The target is a HAD family hydrolase from Chloroflexota: MNIYFDCDYTLITWDGKLRPKVEDTFRKLKEDGHDIYVWSGVGIRWLEVRRHNLEQYVTDCFHKPLFDYERKMQEFGIDPRPDIIVDDYLEITRFFGGIRITPYVYEKLDDRDMDKVYQFISSVSSNQRPDFTLNS

The starting binder is a nanobody, numbered sequentially along its chain: QVQLVESGGGLVRTGGSLRLSCAASGSIAGFAAVKWYRQAPGLQREWIATITGRGYVSYASSVEGRFTGSRENEETVYLYLNNLEPEDTAVYYCEVLTAEDLESYWGQGTQVTVSS

Predicted complex (target, then binder):
Amino acid sequence: MNIYFDCDYTLITWDGKLRPKVEDTFRKLKEDGHDIYVWSGVGIRWLEVRRHNLEQYVTDCFHKPLFDYERKMQEFGIDPRPDIIVDDYLEITRFFGGIRITPYVYEKLDDRDMDKVYQFISSVSSNQRPDFTLNS
Amino acid sequence: QVQLVESGGGLVRTGGSLRLSCAASGSIAGFAAVKWYRQAPGLQREWIATITGRGYVSYASSVEGRFTGSRENEETVYLYLNNLEPEDTAVYYCEVLTAEDLESYWGQGTQVTVSS
Repeated sequence: MNIYFDCDYTLITWDGKLRPKVEDTFRKLKEDGHDIYVWSGVGIRWLEVRRHNLEQYVTDCFHKPLFDYERKMQEFGIDPRPDIIVDDYLEITRFFGGIRITPYVYEKLDDRDMDKVYQFISSVSSNQRPDFTLNS
Repeated sequence: QVQLVESGGGLVRTGGSLRLSCAASGSIAGFAAVKWYRQAPGLQREWIATITGRGYVSYASSVEGRFTGSRENEETVYLYLNNLEPEDTAVYYCEVLTAEDLESYWGQGTQVTVSS
């Protein structure tokens, strides 16, 4: 799957500190065969990706649409399309399909929301039989 | 408060087509993913398709090329069933995984019956 992560307040704090478990999550997602993208309303964030030594996991970086999403996707030349997004804004996650993550504004070293993101993406990509049983 | 309703099932002849829908009612924050399953009598539930985003669809090999999934909007997805065979007879279920609470919700199913 093509997985798009918002940068500010999803991966990093207001002052650029990395959220816990981002590297571990990116590594596991790559091991599972996913492609990882980073997008931001601020612009193309390769510098932030490199500053945190994440470039080996990230396939590309884009300018993120903030409104008029389909038109902006074409205008910004975003390809491939997101299969799942991870963002702190609910509206964009509703539109593209994805996970609304709690904003990471200030450093919190015991934050484990990236582990939850990984488990959720794994459950979406799983072909395993569900637990649901009508007659048990 | 969230309810999922599968619809569009019915009786069709071999080679026929149906469109299943999975629609949410109530206060869903949005779909992260929708998964389709089916269960034939006496068999285990089988995964058949996953729909994420506005364009990604993955299929089980048993239905690939015959079934087509699409996301209509934030609250509705479709599964188009083409070239149906008697072995496609089952109750079809959708599972919705929500964006905000990371929970899954299930519908009650819709019966598809394919006659020879």

All structures and outcomes here are computed predictions, unverified by measurement.

## Variant 1: A32M

With A32M in CDR1, predicted affinity decreases. Methionine replaces a methyl group with a long, flexible side chain, but neither design has a reliable placement on the target, so contacts cannot explain the loss. The starting design remains the template, the best design so far and the base for the next edit.

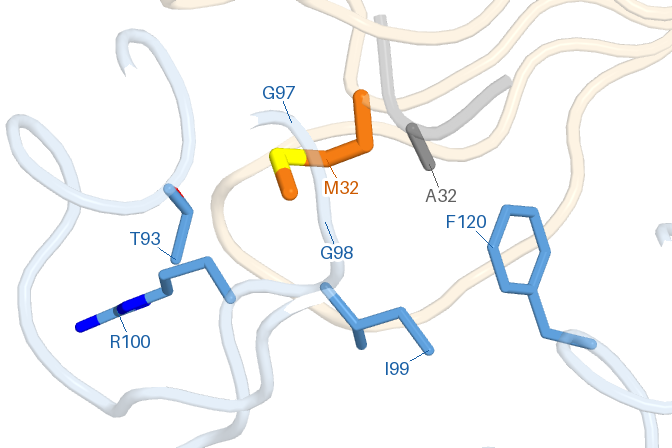
A32M, with the old side chain gray, the new one orange and target residues, including Ile99 and Phe120, blue. Each close-up shows one of several predicted models, with close polar atoms joined by dashes; the text follows the consensus of the predictions, so the two can differ.

## Variant 2: Y56D

If you make Y56D in CDR2, modelled binding goes down. An aromatic ring gives way to a small acid, with no dependable binding geometry before or after. The edit is dropped.

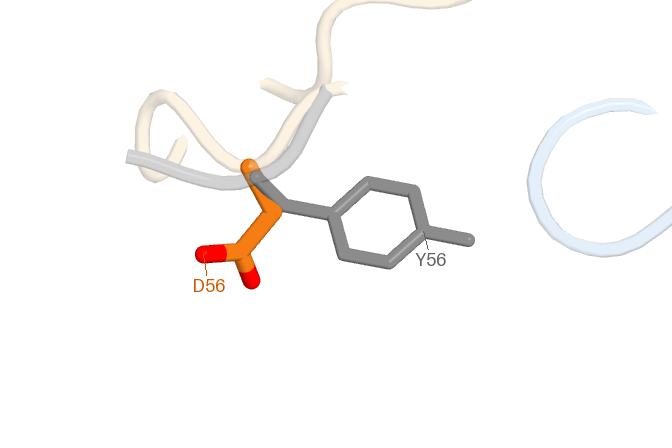
Y56D, with the old binder overlaid on the new pose and no target residue near enough to draw.

## Variant 3: A29L/A99P

The binder is altered by A29L/A99P, and its predicted grip loosens. Leucine adds bulk to CDR1 and proline restricts the CDR3 backbone, but the docking stays uncertain. Neither is kept.

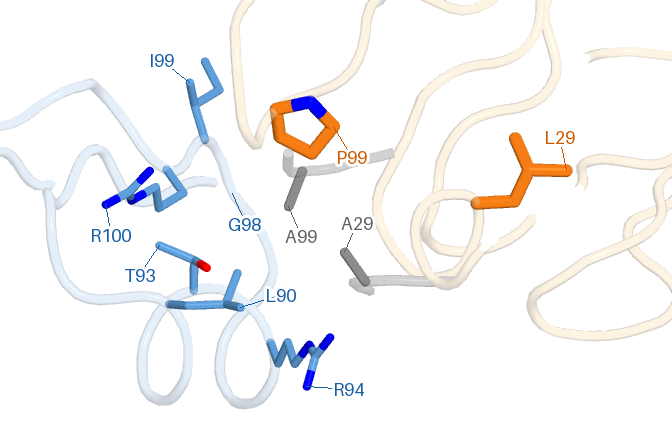
A29L/A99P, shown with target residues including Leu90, Arg94 and Arg100.

## Variant 4: T50N

The expectation is that T50N weakens binding. This CDR2 edit trades a branched side chain for a more polar amide, with no trustworthy contacts to interpret. Thr50 stays.

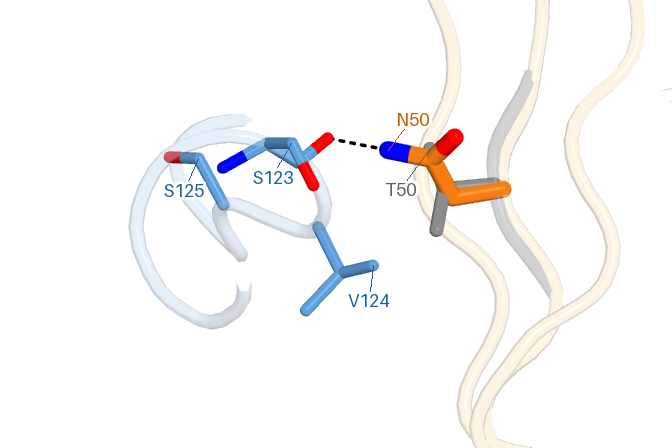
T50N with target Ser123, Val124 and Ser125, the old binder overlaid on the new pose.

## Variant 5: F31T/K35H/T52K

With F31T/K35H/T52K, affinity is predicted to fall. CDR1 loses a phenyl ring and a lysine, while CDR2 gains a positive charge. The binder still finds no definite site, and the template stands.

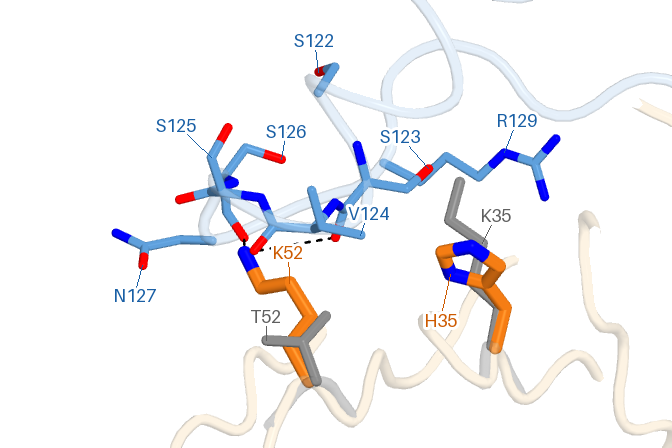
K35H/T52K with target residues including Val124, Asn127 and Arg129, the old binder overlaid on the new pose.

## Variant 6: T52N

Make T52N, and computed binding goes down. Asparagine keeps this CDR2 position polar, and the placement remains too uncertain to explain the decline. The edit is discarded.

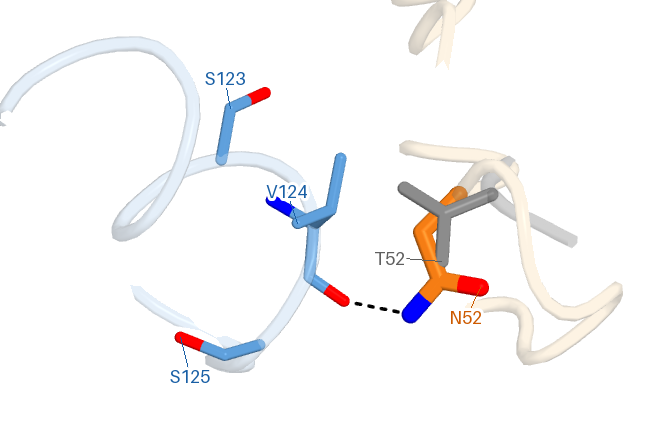
T52N with target Ser123, Val124 and Ser125, the old binder overlaid on the new pose.

## Variant 7: G30E/L97R/T98A

Altering the binder by G30E/L97R/T98A loosens its modelled hold. Charges enter CDR1 and CDR3, and CDR3 loses a hydroxyl, without a credible interface emerging. The template is unchanged.

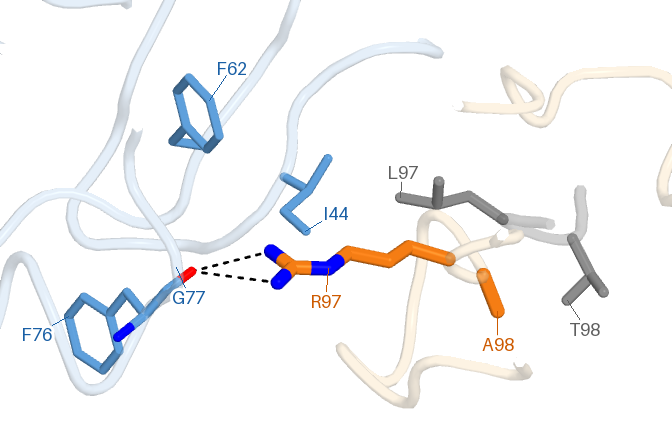
L97R/T98A with target Ile44, Phe62, Phe76 and Gly77, the old binder overlaid on the new pose.

## Variant 8: T52V/R54K/E100I

The prediction is that T52V/R54K/E100I strengthens binding. The nanobody now settles into a defined position. In CDR2, Val52 rests against target Met1, Ile84 and Val124, and Lys54 lies against target Phe96. In CDR3, Ile100 meets target Leu90.

Valine has nearly the shape of threonine, with a methyl in place of the hydroxyl, so it plausibly fits this greasy patch without the cost of burying a polar group. Isoleucine likewise suits a leucine neighbour better than glutamate does, and lysine can lay its hydrocarbon stem along a ring. The edits arrive together, so none can be credited alone. All three enter the template.

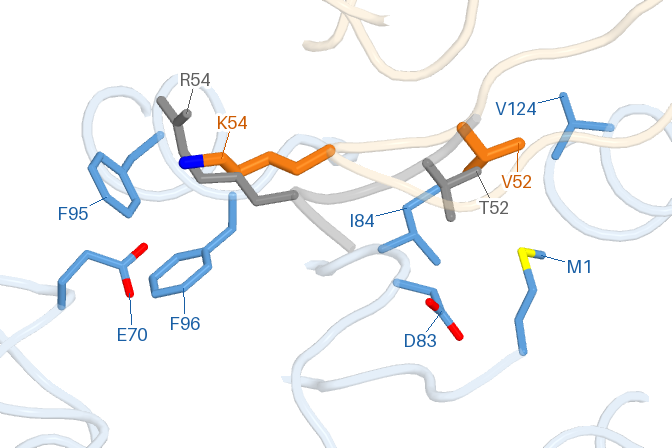
T52V/R54K with target residues including Met1, Ile84, Phe96 and Val124.

## Variant 9: A32D/Y59V/L102M

With A32D/Y59V/L102M, predicted affinity probably decreases. Ala32 sits against target Phe120, whereas Asp32 only grazes that ring and Gly98. In CDR2, Val59 loses tyrosine's faint contact with target Asn127. In CDR3, Met102 keeps target Phe120 but exchanges Ile99 for Lys116.

The binder also shifts. Its Ala99 gains target Ile99 and Phe120, but Val52 leaves target Met1 and Ile84, and framework Arg71 loses its hydrogen bond to the backbone of target Arg94. A carboxylate beside a nonpolar ring may drive this, though the edit is not isolated. The template stays.

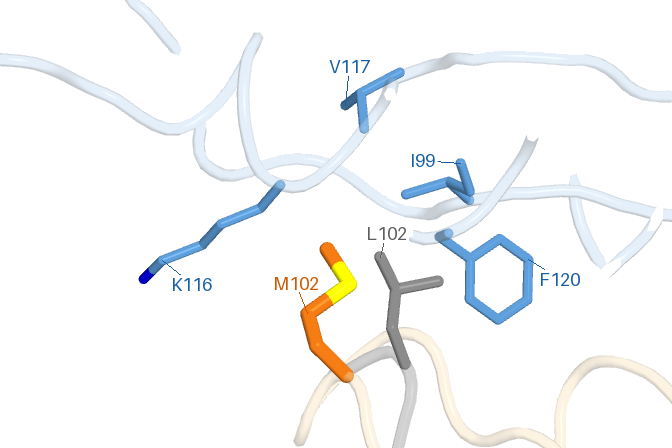
L102M with target Ile99, Lys116, Val117 and Phe120.

## Variant 10: G30Q

If you make G30Q in CDR1, modelled binding stays about level. Gly30 merely brushes target Arg94. Gln30 leans on it and hydrogen bonds to target Thr93 and to the backbones of both residues. However, the binder moves and its Arg71 loses the bond to the Arg94 backbone, which may cancel the gain. Gly30 is retained.

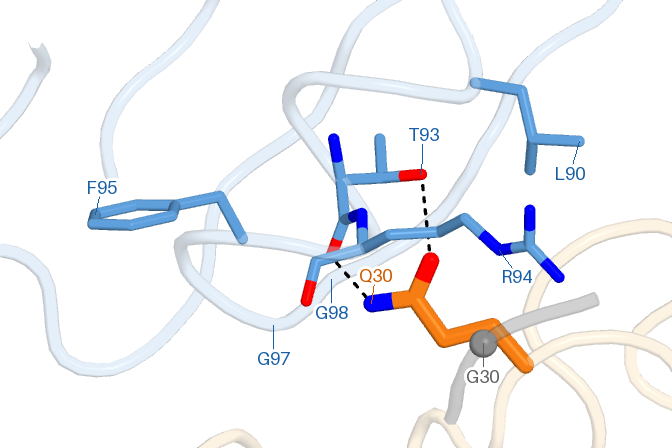
G30Q with target residues including Thr93 and Arg94.

## Variant 11: A32Q/Y56D/I100D

The binder takes on A32Q/Y56D/I100D, and its predicted grip loosens greatly. In the template, Ala32 contacts target Phe120, Tyr56 lies against target Met1 and Asp83, and Ile100 meets target Leu90. The variant has no reliable placement at all. Each edit puts a polar or charged group beside a nonpolar partner, and Asp56 could also repel Asp83, so any of them may contribute. None is kept.

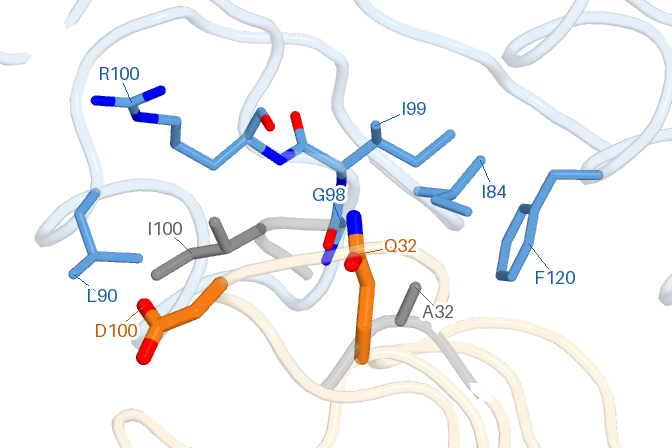
A32Q/I100D overlaid on the template's pose, with target residues including Leu90 and Phe120.

## Variant 12: Y56I/Y59E

Y56I/Y59E is expected to leave binding roughly unchanged. Ile56 loses tyrosine's contacts with target Met1 and Asp83, while Glu59 skims target Asn127 much as Tyr59 does. Binder Val52 also loses target Met1 and Val124. New contacts may compensate: binder Ala33, Lys54 and Val57 reach target Phe120, Arg81 and Met1, respectively. The template keeps both tyrosines.

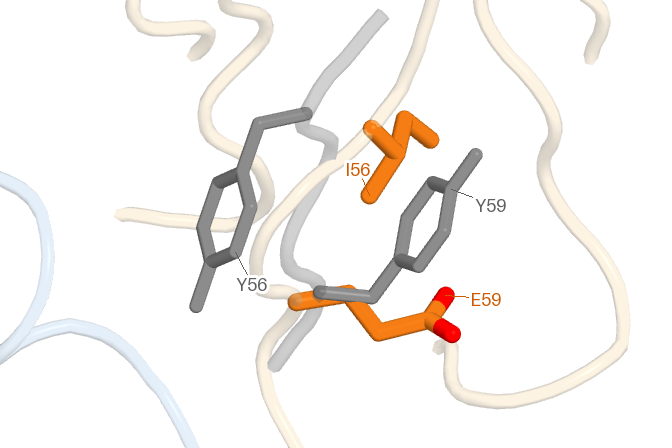
Y56I/Y59E, with the old binder overlaid on the new pose and no target residue within drawing range.

## Variant 13: I28T/V52K/G53Y

With I28T/V52K/G53Y, computed affinity drops steeply, and the defined docking is lost. Lys52 brings a charge to where valine nestles among target Met1, Ile84 and Val124. Tyr53 adds a large ring where glycine already brushes target Asp83, Phe96 and Gly97. Buried charge and crowding are both plausible causes. Ile28 in CDR1 hydrogen bonds to target Arg94 through backbone, so its side-chain edit is a less obvious suspect. The template stands.

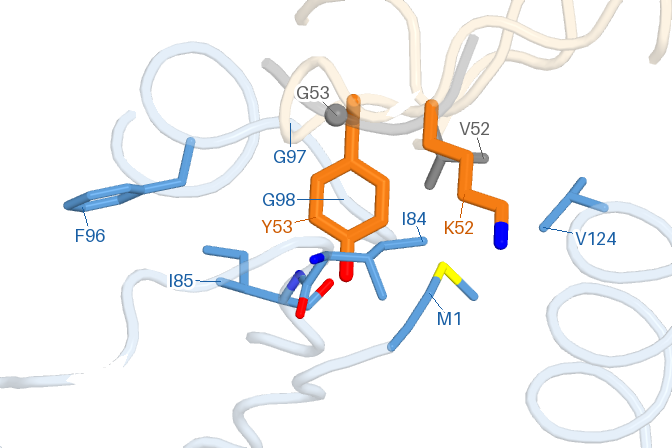
V52K/G53Y overlaid on the template's pose, with target residues including Met1, Ile84, Phe96 and Val124.

## Variant 14: F31L

Make F31L in CDR1, and predicted binding holds about steady. Both residues make only glancing contact with target Gly97 and Gly98, which suggests that the ring contributes little. Phe31 remains.

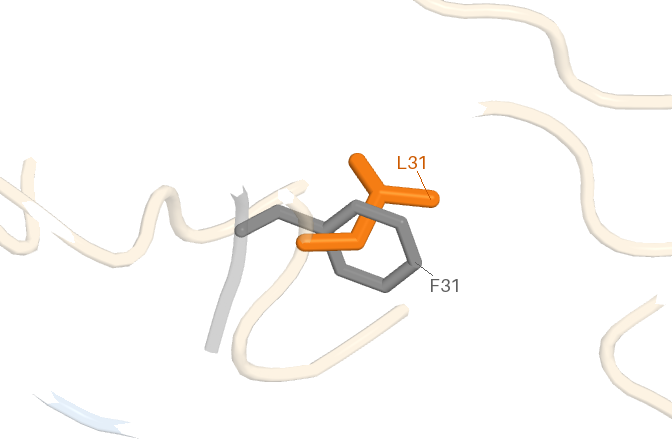
F31L, with no target residue near enough to draw.

## Variant 15: G30A/Y56D/Y59E

Altering the binder by G30A/Y56D/Y59E sharply loosens its modelled grip, and no dependable placement survives. In the template, Gly30 and Tyr59 only skim target Arg94 and Asn127, whereas Tyr56 rests on target Met1 and Asp83.

Variant 12 tolerates Glu59 together with loss of the ring at 56, so suspicion falls on repulsion between Asp56 and target Asp83. Ala30 could also matter, since alanine permits fewer backbone conformations than glycine. All three edits are dropped.

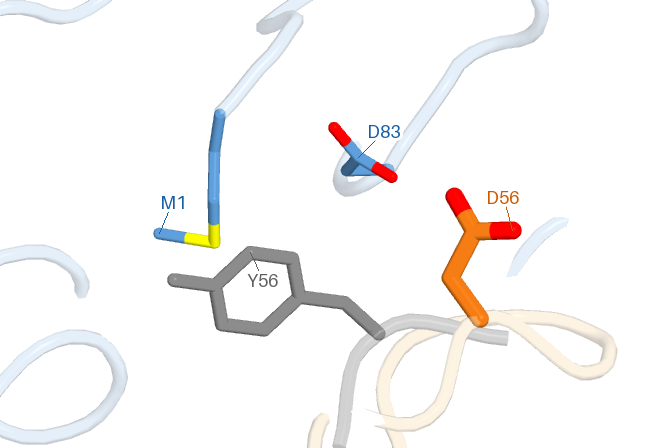
Y56D with target Met1 and Asp83.

## Variant 16: L102S

The model suggests that L102S leaves binding about the same. Leucine lies against target Ile99 and Phe120, while the small, polar serine finds no lasting partner. CDR3 rearranges its contacts: binder Ile100 moves from target Leu90 to Ile99, Asp113 and Lys116, and binder Ala99 loses its backbone hydrogen bond with target Arg100. The new contacts may offset the losses. Leu102 stays.

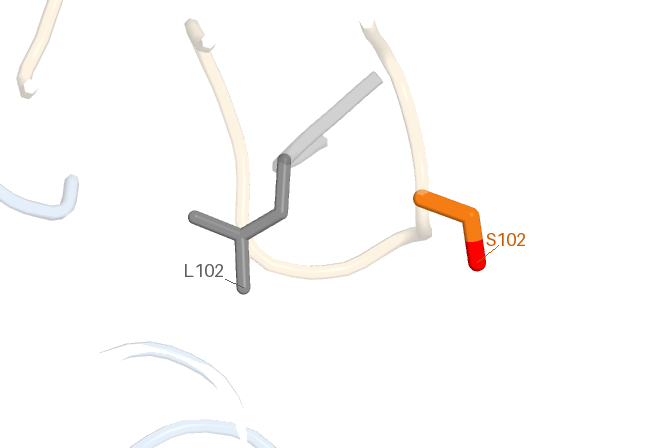
L102S, with the old binder overlaid on the new pose and no target residue close enough to show.

## Variant 17: Y56W

With Y56W, predicted affinity increases. Tryptophan preserves tyrosine's contacts with target Met1 and Asp83 and extends to Ser125. Its larger ring system probably covers more surface without bringing a negative charge near Asp83. As the only edit, it can take the credit, and it joins the template.

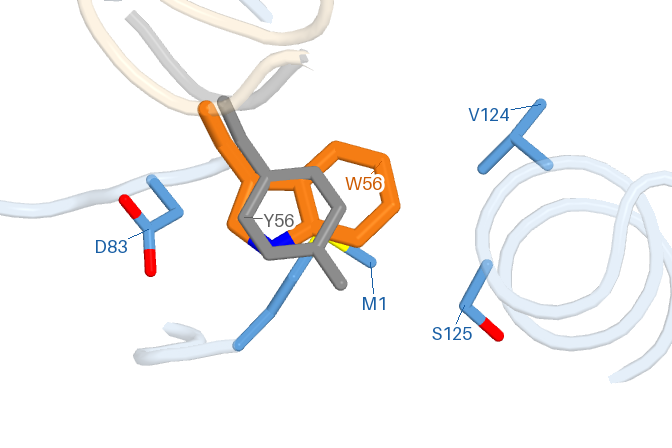
Y56W with target Met1, Asp83, Val124 and Ser125.

## Variant 18: I28W/L97I

If you make I28W/L97I, computed binding goes up. In this template Ile28 has no consistent target contact, and Trp28 only grazes target Arg94. In CDR3, Ile97 contacts target Phe120 as leucine does, and binder Ala33 now reaches that ring too. Isoleucine's different branching may improve the fit around Phe120, but these contacts do not settle which edit matters. Both are carried forward.

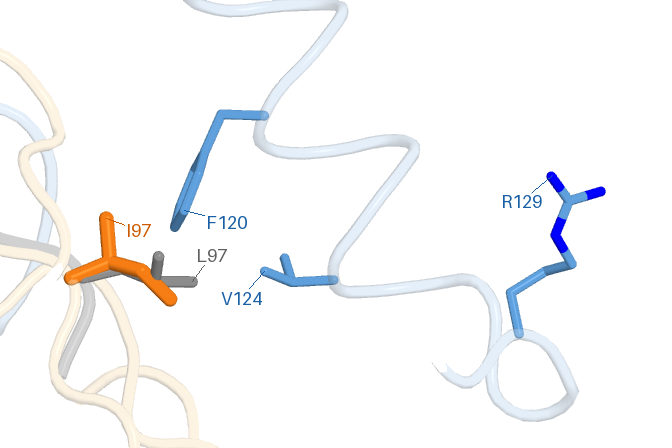
L97I with target Phe120, Val124 and Arg129.

## The resulting design

The best design is variant 18, which carries I28W/T52V/R54K/Y56W/L97I/E100I. It is predicted to bind far better than the starting design, with moderate confidence in the modelled interface.

Its sequence is: QVQLVESGGGLVRTGGSLRLSCAASGSWAGFAAVKWYRQAPGLQREWIATIVGKGWVSYASSVEGRFTGSRENEETVYLYLNNLEPEDTAVYYCEVITAIDLESYWGQGTQVTVSS

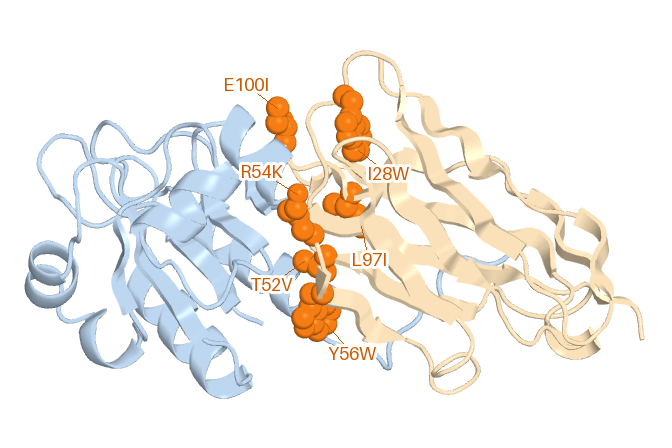
The whole final complex, with the target pale blue, the binder pale orange and side chains that differ from the start as orange spheres.

## What this target wants

The predictions favor nonpolar side chains on two main patches. At target Met1, Ile84 and Val124, they favor a compact hydrophobic residue such as binder Val52, supported by Thr50. A broad aromatic, Trp56, spans target Met1, Asp83 and Ser125, while Lys54 lies against target Phe96. At the second patch, target Phe120 is surrounded by the binder's small Ala32 and Ala33 and aliphatic Ile97 and Leu102, though serine is tolerated at 102. Nearby, hydrophobic Ile100 covers target Leu90 and Arg100.

Polar contacts complete the modelled interface. Binder Phe31 and Ala99 pair backbone to backbone with target Gly98 and Arg100. From the framework, Arg71 hydrogen bonds to the backbone of target Arg94 and Glu74 forms a salt bridge with its side chain, while Trp47 rests against target Asn127.

The predictions disfavor aspartate at binder position 56. On the evidence of combined edits, they also argue against lysine at 52, bulk at 53, polar side chains at 32 and an acid at 100. Extra hydrogen bonds, as at position 30, may bring no predicted gain when an existing one is lost in exchange.